User: Which surface of the PemK-like protein does this 88-residue minibinder cover?

Target: MAGFVKGDVVVLPFPFTDLTASKKRPAIILSDIEGYDNIMLQITSKNVKDDYAIPLSQADFSSGSLHQDSNIRPNKIFTLDGDLILYKIGHISDSKLNECVEKVCSIIRNT

Starting binder: NEERVAREIERALARFAREIEREGGNPDLAEAVIRVFNLVKREGEIEKFLRFLRNLAEDEELIGYMDPPSLRELRKLYEEVKRIFAAQ

Modelled complex:
């Protein structure tokens, strides 16, 4: 049964309330354990001044399209019920996904 | 009435999905838009669908992420649905 998998870039409601009233924003799925909410990182096209932002561009996609250069925010981690995900934009390369995971782990470990 | 409006929107959604496919837009977006319509229809709240489309089509940050065919067809759908509601 198809579902969203780690490395997918998806659009979801933000804040996580009414699908019809909320703004919609992209995020990256970090975990796809069946039966559990997805762990996600925020994406933004805005300039980010912290030391954690990871650049994201079309070159990082193994499938799908990103039509605007962006930043992945590994310090902006959240969980979401996968049923609230609106749709998929694409999927990032294994190397970019690993970069995201390593940065999150570094933040959590304080290293 | 609400039933007529819903059928007109369903016809517009069918055209929207076909044009997305034909032009190489994002079929996952098309499926999601249809899913939201079916949700609001089931809840008896179809007027919220116009708000949903406006929020997608006019979101300056979100539209920057969209492929051009998907954005074009979404905006055409939004204008078409606006006309359907205005005819009531």
């Amino acid at each position: 049964m198809a579902g969203f998998v780690k490395g997918d870039v998806v659009v979801l409601p933000f804040p996580f309330t009414d699908l019809t009233a909320s703004k919609k924003r992209p995020a990256i799925i970090l975990s796809d354990i069946e039966g559990y909410d997805n762990i996600m990182l925020q994406i933004t096209s805005k300039n980010v001044k912290d030391d954690y932002a990871i650049p994201l561009s079309q070159a990082d996609f193994s499938s799908g399209s990103l039509h605007q250069d962006s930043n992945i925010r590994p310090n902006k981690i959240f969980t979401l019920d996968g049923d609230l995900i609106l749709y998929k934009i694409g999927h990032i390369s294994d190397s970019k996904l690993n970069e995201c995971v390593e940065k999150v782990c570094s933040i959590i470990r304080n290293t | 009435n609400e039933e007529r409006v819903a059928r007109e929107i369903e016809r517009a959604l069918a055209r929207f999905a076909r044009e997305i496919e034909r032009e190489g837009g994002n079929p996952d977006l098309a499926e999601a838009v249809i899913r939201v319509f079916n949700l609001v229809k089931r809840e008896g709240e179809i007027e919220k669908f116009l708000r949903f489309l406006r929020n997608l089509a006019e979101d300056e940050e979100l539209i920057g992420y969209m492929d051009p065919p998907s954005l074009r067809e979404l905006r055409k759908l939004y204008e078409e649905v606006k006309r359907i509601f205005a005819a009531q």

Expert: It covers a patch of strands and neighboring loops, including the target's hydrophobic Val11, Leu86 and Tyr87 and its basic Lys24 and Arg25. All structures and rankings here are computed predictions, not measurements.

User: What does the binder mutation pair p.Arg35Met/p.Asp67Leu do?

Expert: The design ranks lower than the start, which remains the incumbent, or best so far. Methionine cannot replace Arg35's hydrogen bond to the backbone of target Leu86. Asp67 rests against target His67, whereas Leu67 only grazes target Ser65. Either loss could matter.

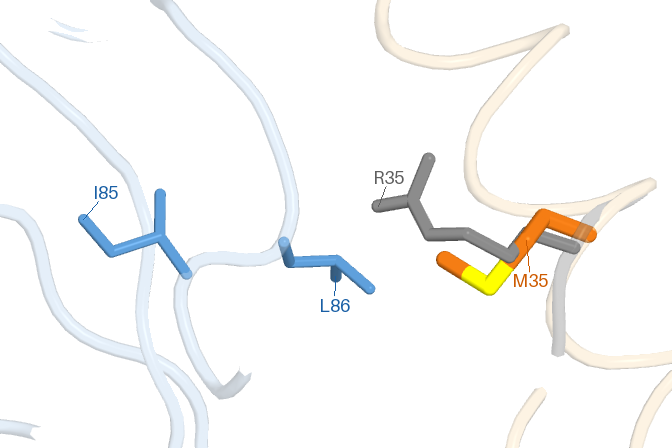
The p.Arg35Met site beside target Ile85 and Leu86, with the old side chain gray, the new one orange and target residues blue. Dashes in these pictures mark polar contacts in a single prediction; the text goes by what most predictions agree on, which may be fewer bonds.

User: What about p.Leu29Ile/p.Met66Leu?

Expert: It ranks lower. Position 29, in the binder's second helix, still meets target Tyr87, and Leu66 in the binder's loop engages that ring more than methionine does. These contacts do not explain the drop, although binder Tyr65 loses touch with target Gln68.

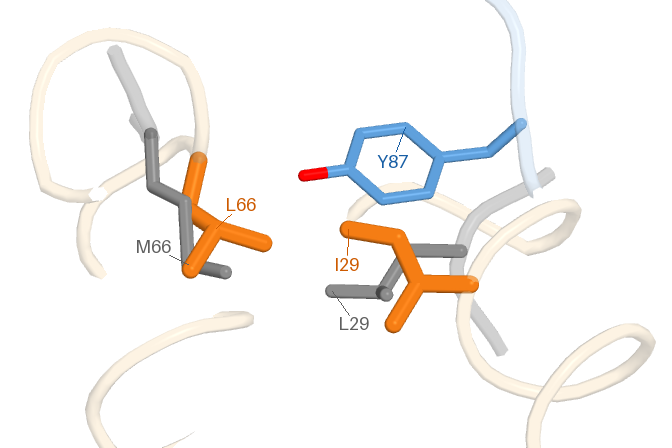
The p.Leu29Ile/p.Met66Leu sites around target Tyr87.

User: And p.Lys48Ile/p.Glu61Lys?

Expert: This design ranks far lower. Binder Glu61 forms a salt bridge with target Arg25; lysine removes it and brings a positive charge near target Lys46, so repulsion is a likely contributor. In the binder's third helix, Ile48 also retains little of lysine's contact with target Thr20.

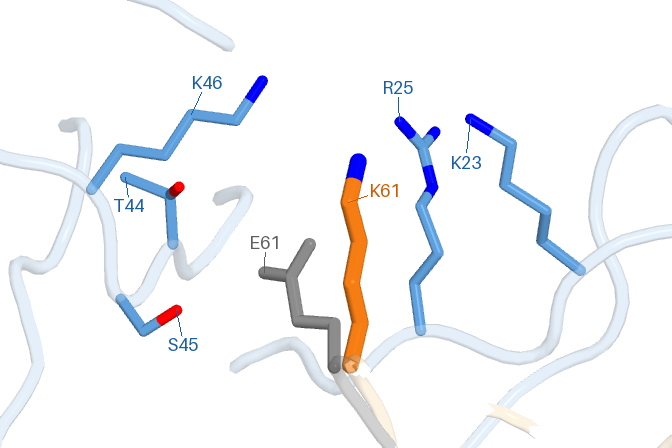
The p.Glu61Lys site with target Arg25 and Lys46.

User: How does p.Asn55Leu/p.Glu61Leu fare?

Expert: It ranks lower. The leucines lie against target Ala21 and Arg25, but Asn55's hydrogen bonds to the backbone of target Thr20 and Ala21 disappear, along with Glu61's salt bridge. Nonpolar contact seems a poor substitute for these polar pairings.

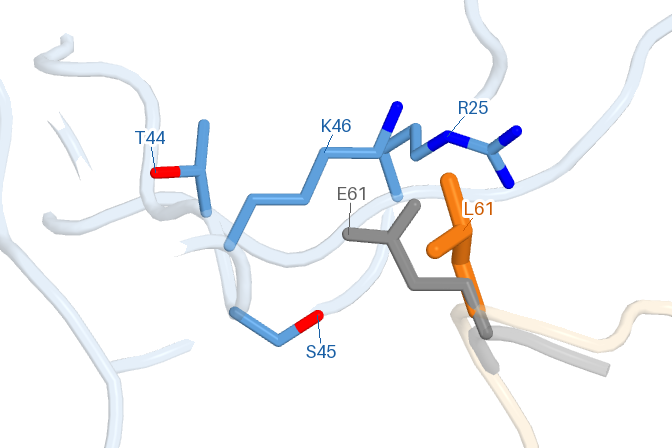
The p.Glu61Leu site near target Arg25 and Lys46.

User: What happens with p.Ala32Gly/p.Leu62Met?

Expert: The design ranks higher and becomes the incumbent. Met62 sits against target Val11 and Lys24, as leucine does, while Gly32 gives up most of alanine's contact with target Leu86. Binder Val36 now reaches target Leu19, and binder Phe52 reaches target Lys24. Removing a methyl group may let the helix settle closer, but neither mutation is tested alone.

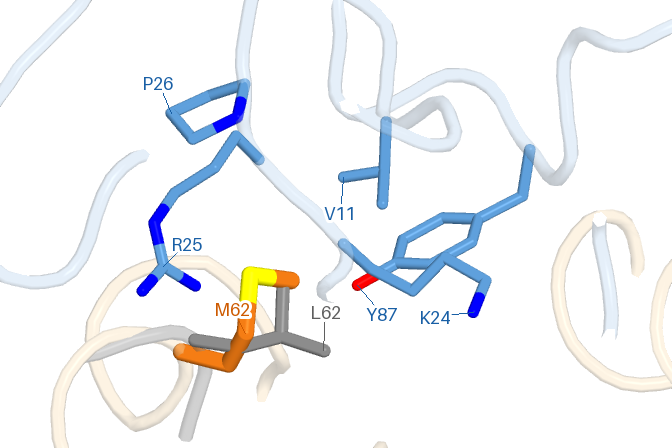
The p.Leu62Met site with target Val11 and Lys24.

User: How about p.Glu61Trp/p.Gly64Leu?

Expert: It ranks far lower than the new incumbent. Tryptophan touches target Arg25 but cannot keep Glu61's salt bridges to that residue and target Lys46. Leu64 loses glycine's backbone hydrogen bond with target His67, and binder Tyr65 loses its bonds to target Ser45 and Ser70, suggesting a disturbed loop.

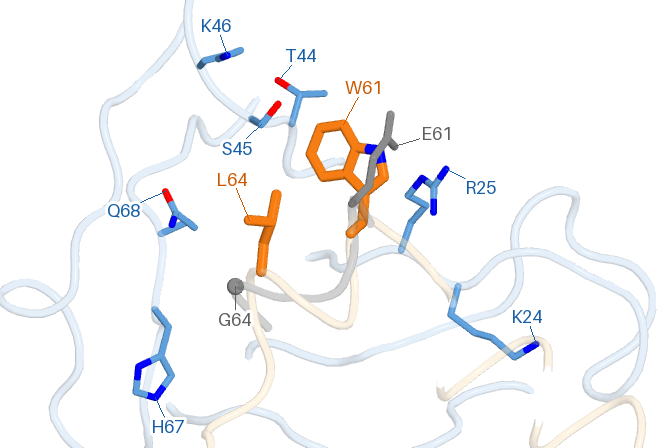
The p.Glu61Trp/p.Gly64Leu sites with target Arg25, Lys46 and His67.

User: Where does p.Leu29Met/p.Met62Leu land?

Expert: It ranks about level, so the incumbent stays. Position 29 keeps its contact with target Tyr87, and position 62 with target Val11 and Lys24. Both sites appear to accept leucine or methionine, though opposing effects could cancel.

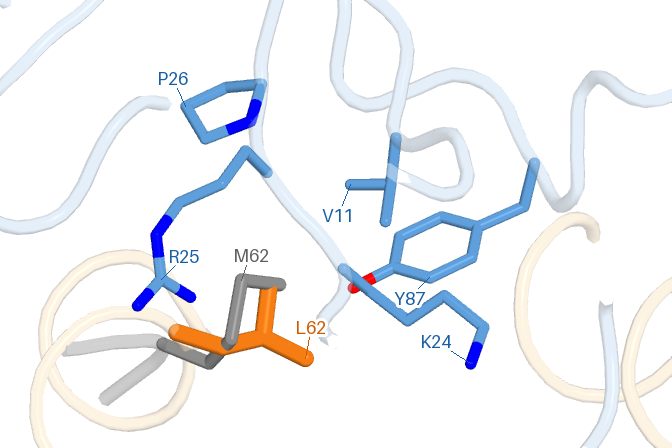
The p.Met62Leu site beside target Val11 and Lys24.

User: And p.Leu39Ile/p.Asp67Arg?

Expert: The ranking is essentially unchanged, and neither mutation is kept. Either side chain at 39 merely brushes target Leu19. Arg67 skims target Ser65 and His67, replacing aspartate's closer contact with the histidine. Both positions look peripheral.

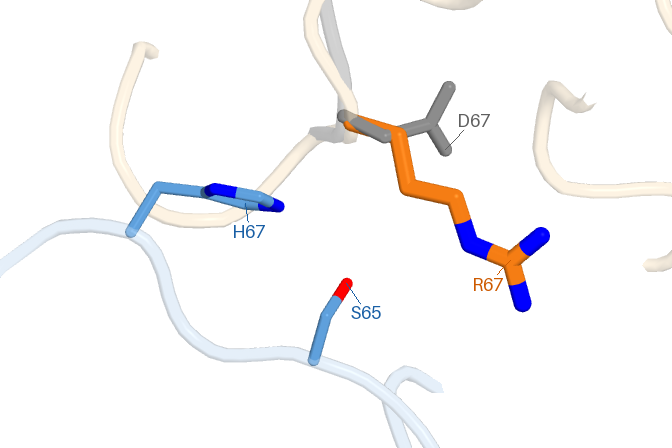
The p.Asp67Arg site near target Ser65 and His67.

User: What does p.Leu39Trp/p.Tyr65Asn do?

Expert: This design ranks much lower. Binder Tyr65 nestles among target Pro26, Leu66 and Ile89 and hydrogen-bonds to target Ser45, Ser70 and Tyr87. Asparagine keeps the Leu66 contact and bonds to target His67 and Gln68 instead, but probably cannot fill the ring's space. Trp39 only grazes target Thr20, as leucine does target Leu19, though its bulk may contribute.

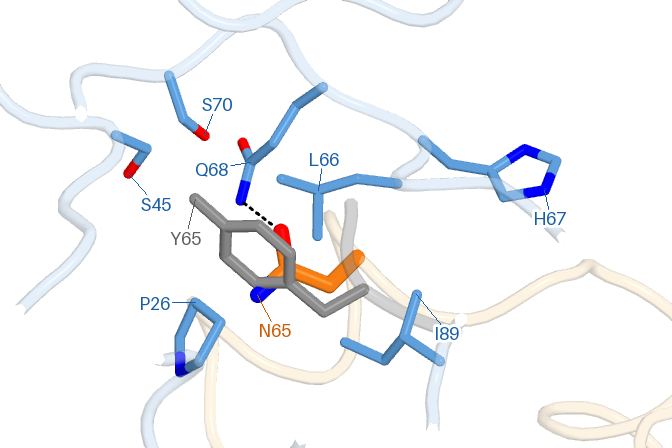
The p.Tyr65Asn site among target Pro26, Leu66, Ser70 and Ile89.

User: How does p.Lys48Ile/p.Gly64Leu compare?

Expert: It ranks far lower. Ile48 still meets target Thr20, but binder Arg51 and Phe52 lose their contacts with that threonine. Leu64 leans on target Gln68 and again lacks the backbone bond to target His67. Glycine may permit a loop shape that leucine resists.

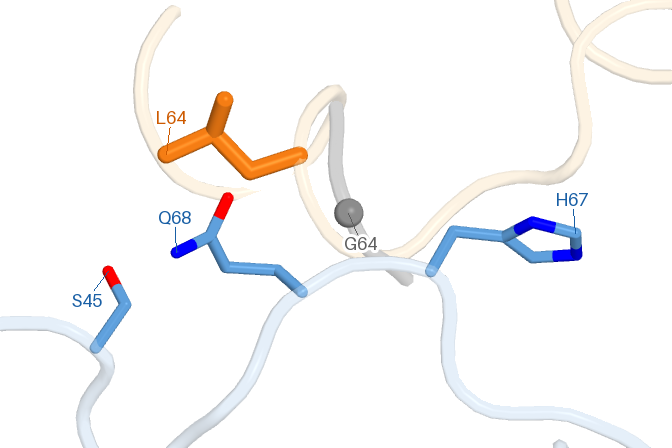
The p.Gly64Leu site with target His67 and Gln68.

User: What about p.Lys48Thr/p.Asp59Tyr?

Expert: It ranks far lower, and the binder cannot be placed reliably. In the incumbent, Lys48 touches target Thr20 and Asp59 forms a salt bridge with target Arg25. Removing that negative charge is a plausible cause, but the new contacts are unknown.

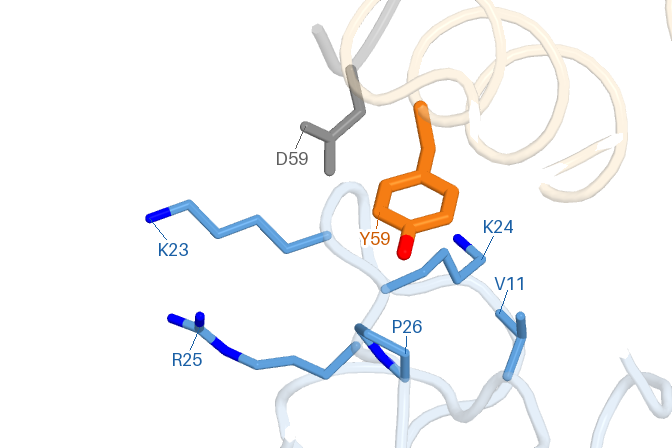
The p.Asp59Tyr site near target Lys24 and Arg25.

User: And p.Asp28Ser/p.Leu29Met?

Expert: This one ranks higher, and both mutations join the incumbent. Asp28 hardly reaches the target, whereas Ser28 hydrogen-bonds to the backbone of target Lys88. Met29 keeps leucine's contact with target Tyr87, which binder Met66 now shares, and binder Pro68 meets target His67. Since Met29 also appears in a level design, serine is the likelier contributor, though it is not isolated.

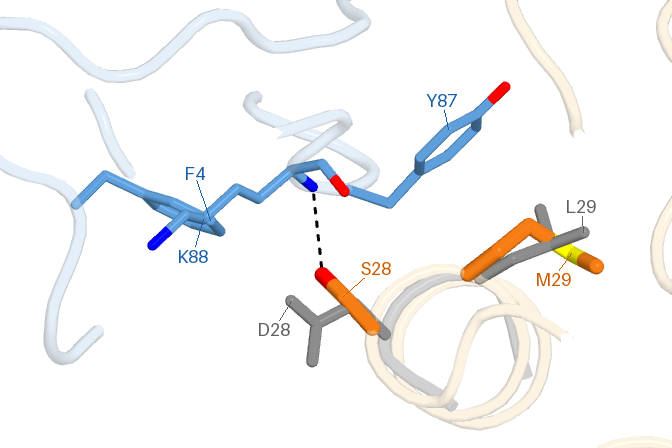
The p.Asp28Ser/p.Leu29Met sites with target Phe4, Tyr87 and Lys88.

User: What comes of p.Val33Phe/p.Lys48Leu?

Expert: The design ranks much lower. Position 33 has little target contact before or after, and Leu48 loosens the contact with target Thr20. Farther away, binder Gly64 loses its hydrogen bond to target His67, and binder Tyr65 those to target Ser70 and Tyr87. The larger phenylalanine may alter the binder's own packing.

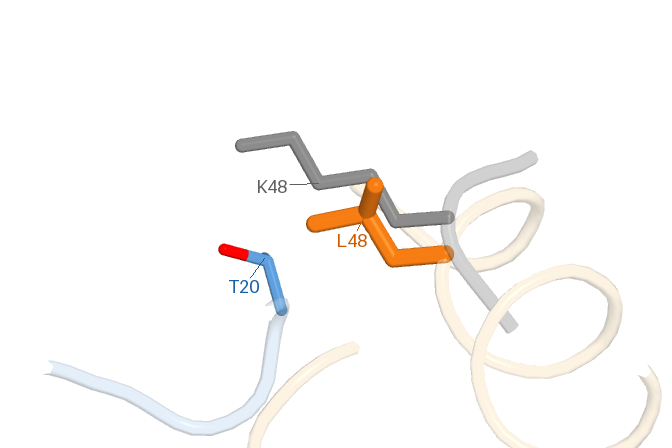
The p.Lys48Leu site beside target Thr20.

User: How about p.Ser28Ile/p.Gly32Ile?

Expert: It ranks far lower, with no dependable model of the complex. Ile28 lacks the hydroxyl that bonds to target Lys88, and a branched side chain at 32 could crowd target Leu86. Both explanations are inferences from the incumbent's structure.

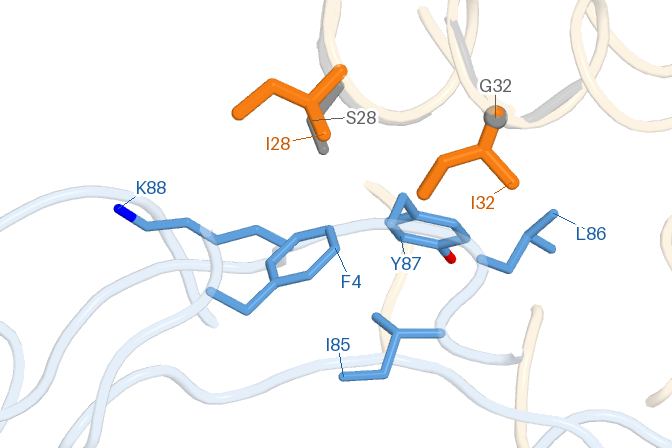
The p.Ser28Ile/p.Gly32Ile variant laid onto the incumbent's pose, near target Leu86, Tyr87 and Lys88.

User: Where does p.Gly32Ser/p.Arg51Tyr land?

Expert: It also ranks far lower. Ser32 presses against target Leu86 and Tyr87, where glycine makes little contact, and binder Phe52 loses its hold on that leucine. Tyr51 trades arginine's contact with target Ala21 for a glancing one with target Thr20. Even serine may be awkward at 32, but tyrosine could share responsibility.

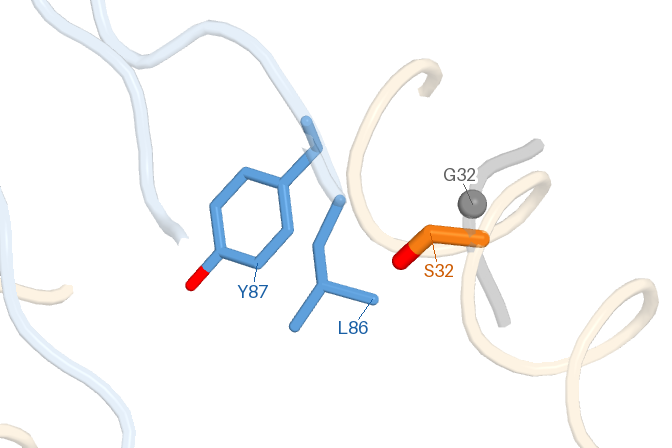
The p.Gly32Ser site with target Leu86 and Tyr87.

User: What happens with p.Gly32Asn/p.Met62Arg?

Expert: The design ranks much lower, and the binder shifts position. Asn32 gains a hydrogen bond to the backbone of target Leu86 while binder Arg35 loses its own. Arg62 finds no stable partner, plausibly because its charge suits neither of methionine's neighbors, the target's nonpolar Val11 and positive Lys24.

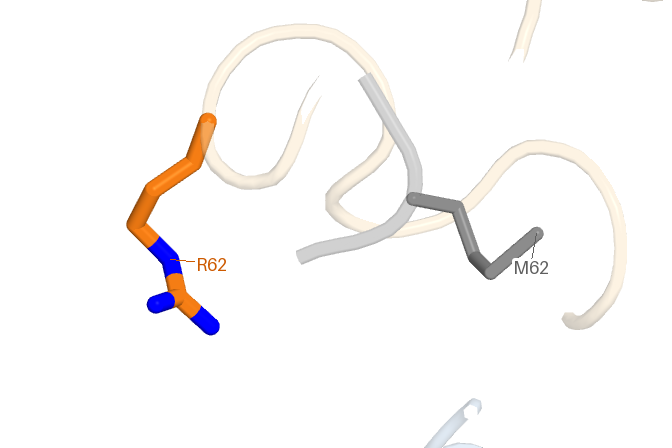
The p.Met62Arg site, with the old binder laid onto the new pose.

User: Which design is best overall?

Expert: The one carrying p.Asp28Ser/p.Leu29Met/p.Ala32Gly/p.Leu62Met. It ranks higher than the start, and its interface is predicted with confidence.

Final binder: NEERVAREIERALARFAREIEREGGNPSMAEGVIRVFNLVKREGEIEKFLRFLRNLAEDEEMIGYMDPPSLRELRKLYEEVKRIFAAQ

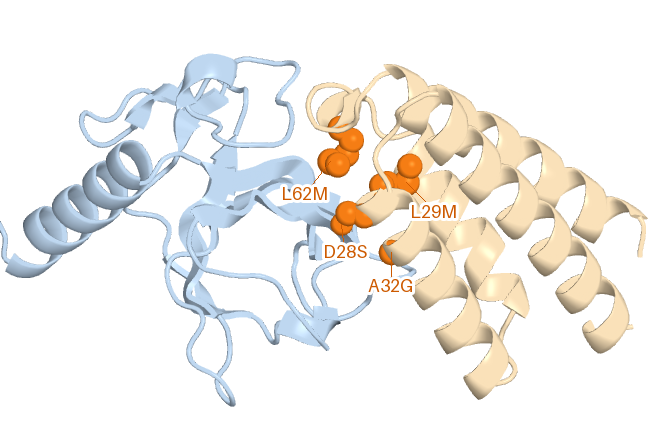
The final complex, with the target pale blue, the binder pale orange and side chains that differ from the start as orange spheres.

User: What does this target want from a binder?

Expert: The predictions favor a binder loop with acidic residues at 59 and 61 facing the target's Arg25 and Lys46 patch, methionine or leucine at 62 against target Val11, and glycine at 64. Tyrosine at 65 supplies both a ring for packing and hydrogen bonds.

Along the binder's helices, they favor polar side chains that reach exposed target backbone: Ser28, Arg35 and Asn55. Methionine or leucine at 29 covers target Tyr87, glycine at 32 leaves room beside target Leu86, and binder Lys48 and Phe52 rest against target Thr20.

They disfavor positive charge at 61 or 62, nonpolar replacements for those hydrogen-bonding residues, larger side chains at 32 or 64, and replacing Lys48 or Tyr65. Because the mutations come in pairs, each single-position preference remains an inference.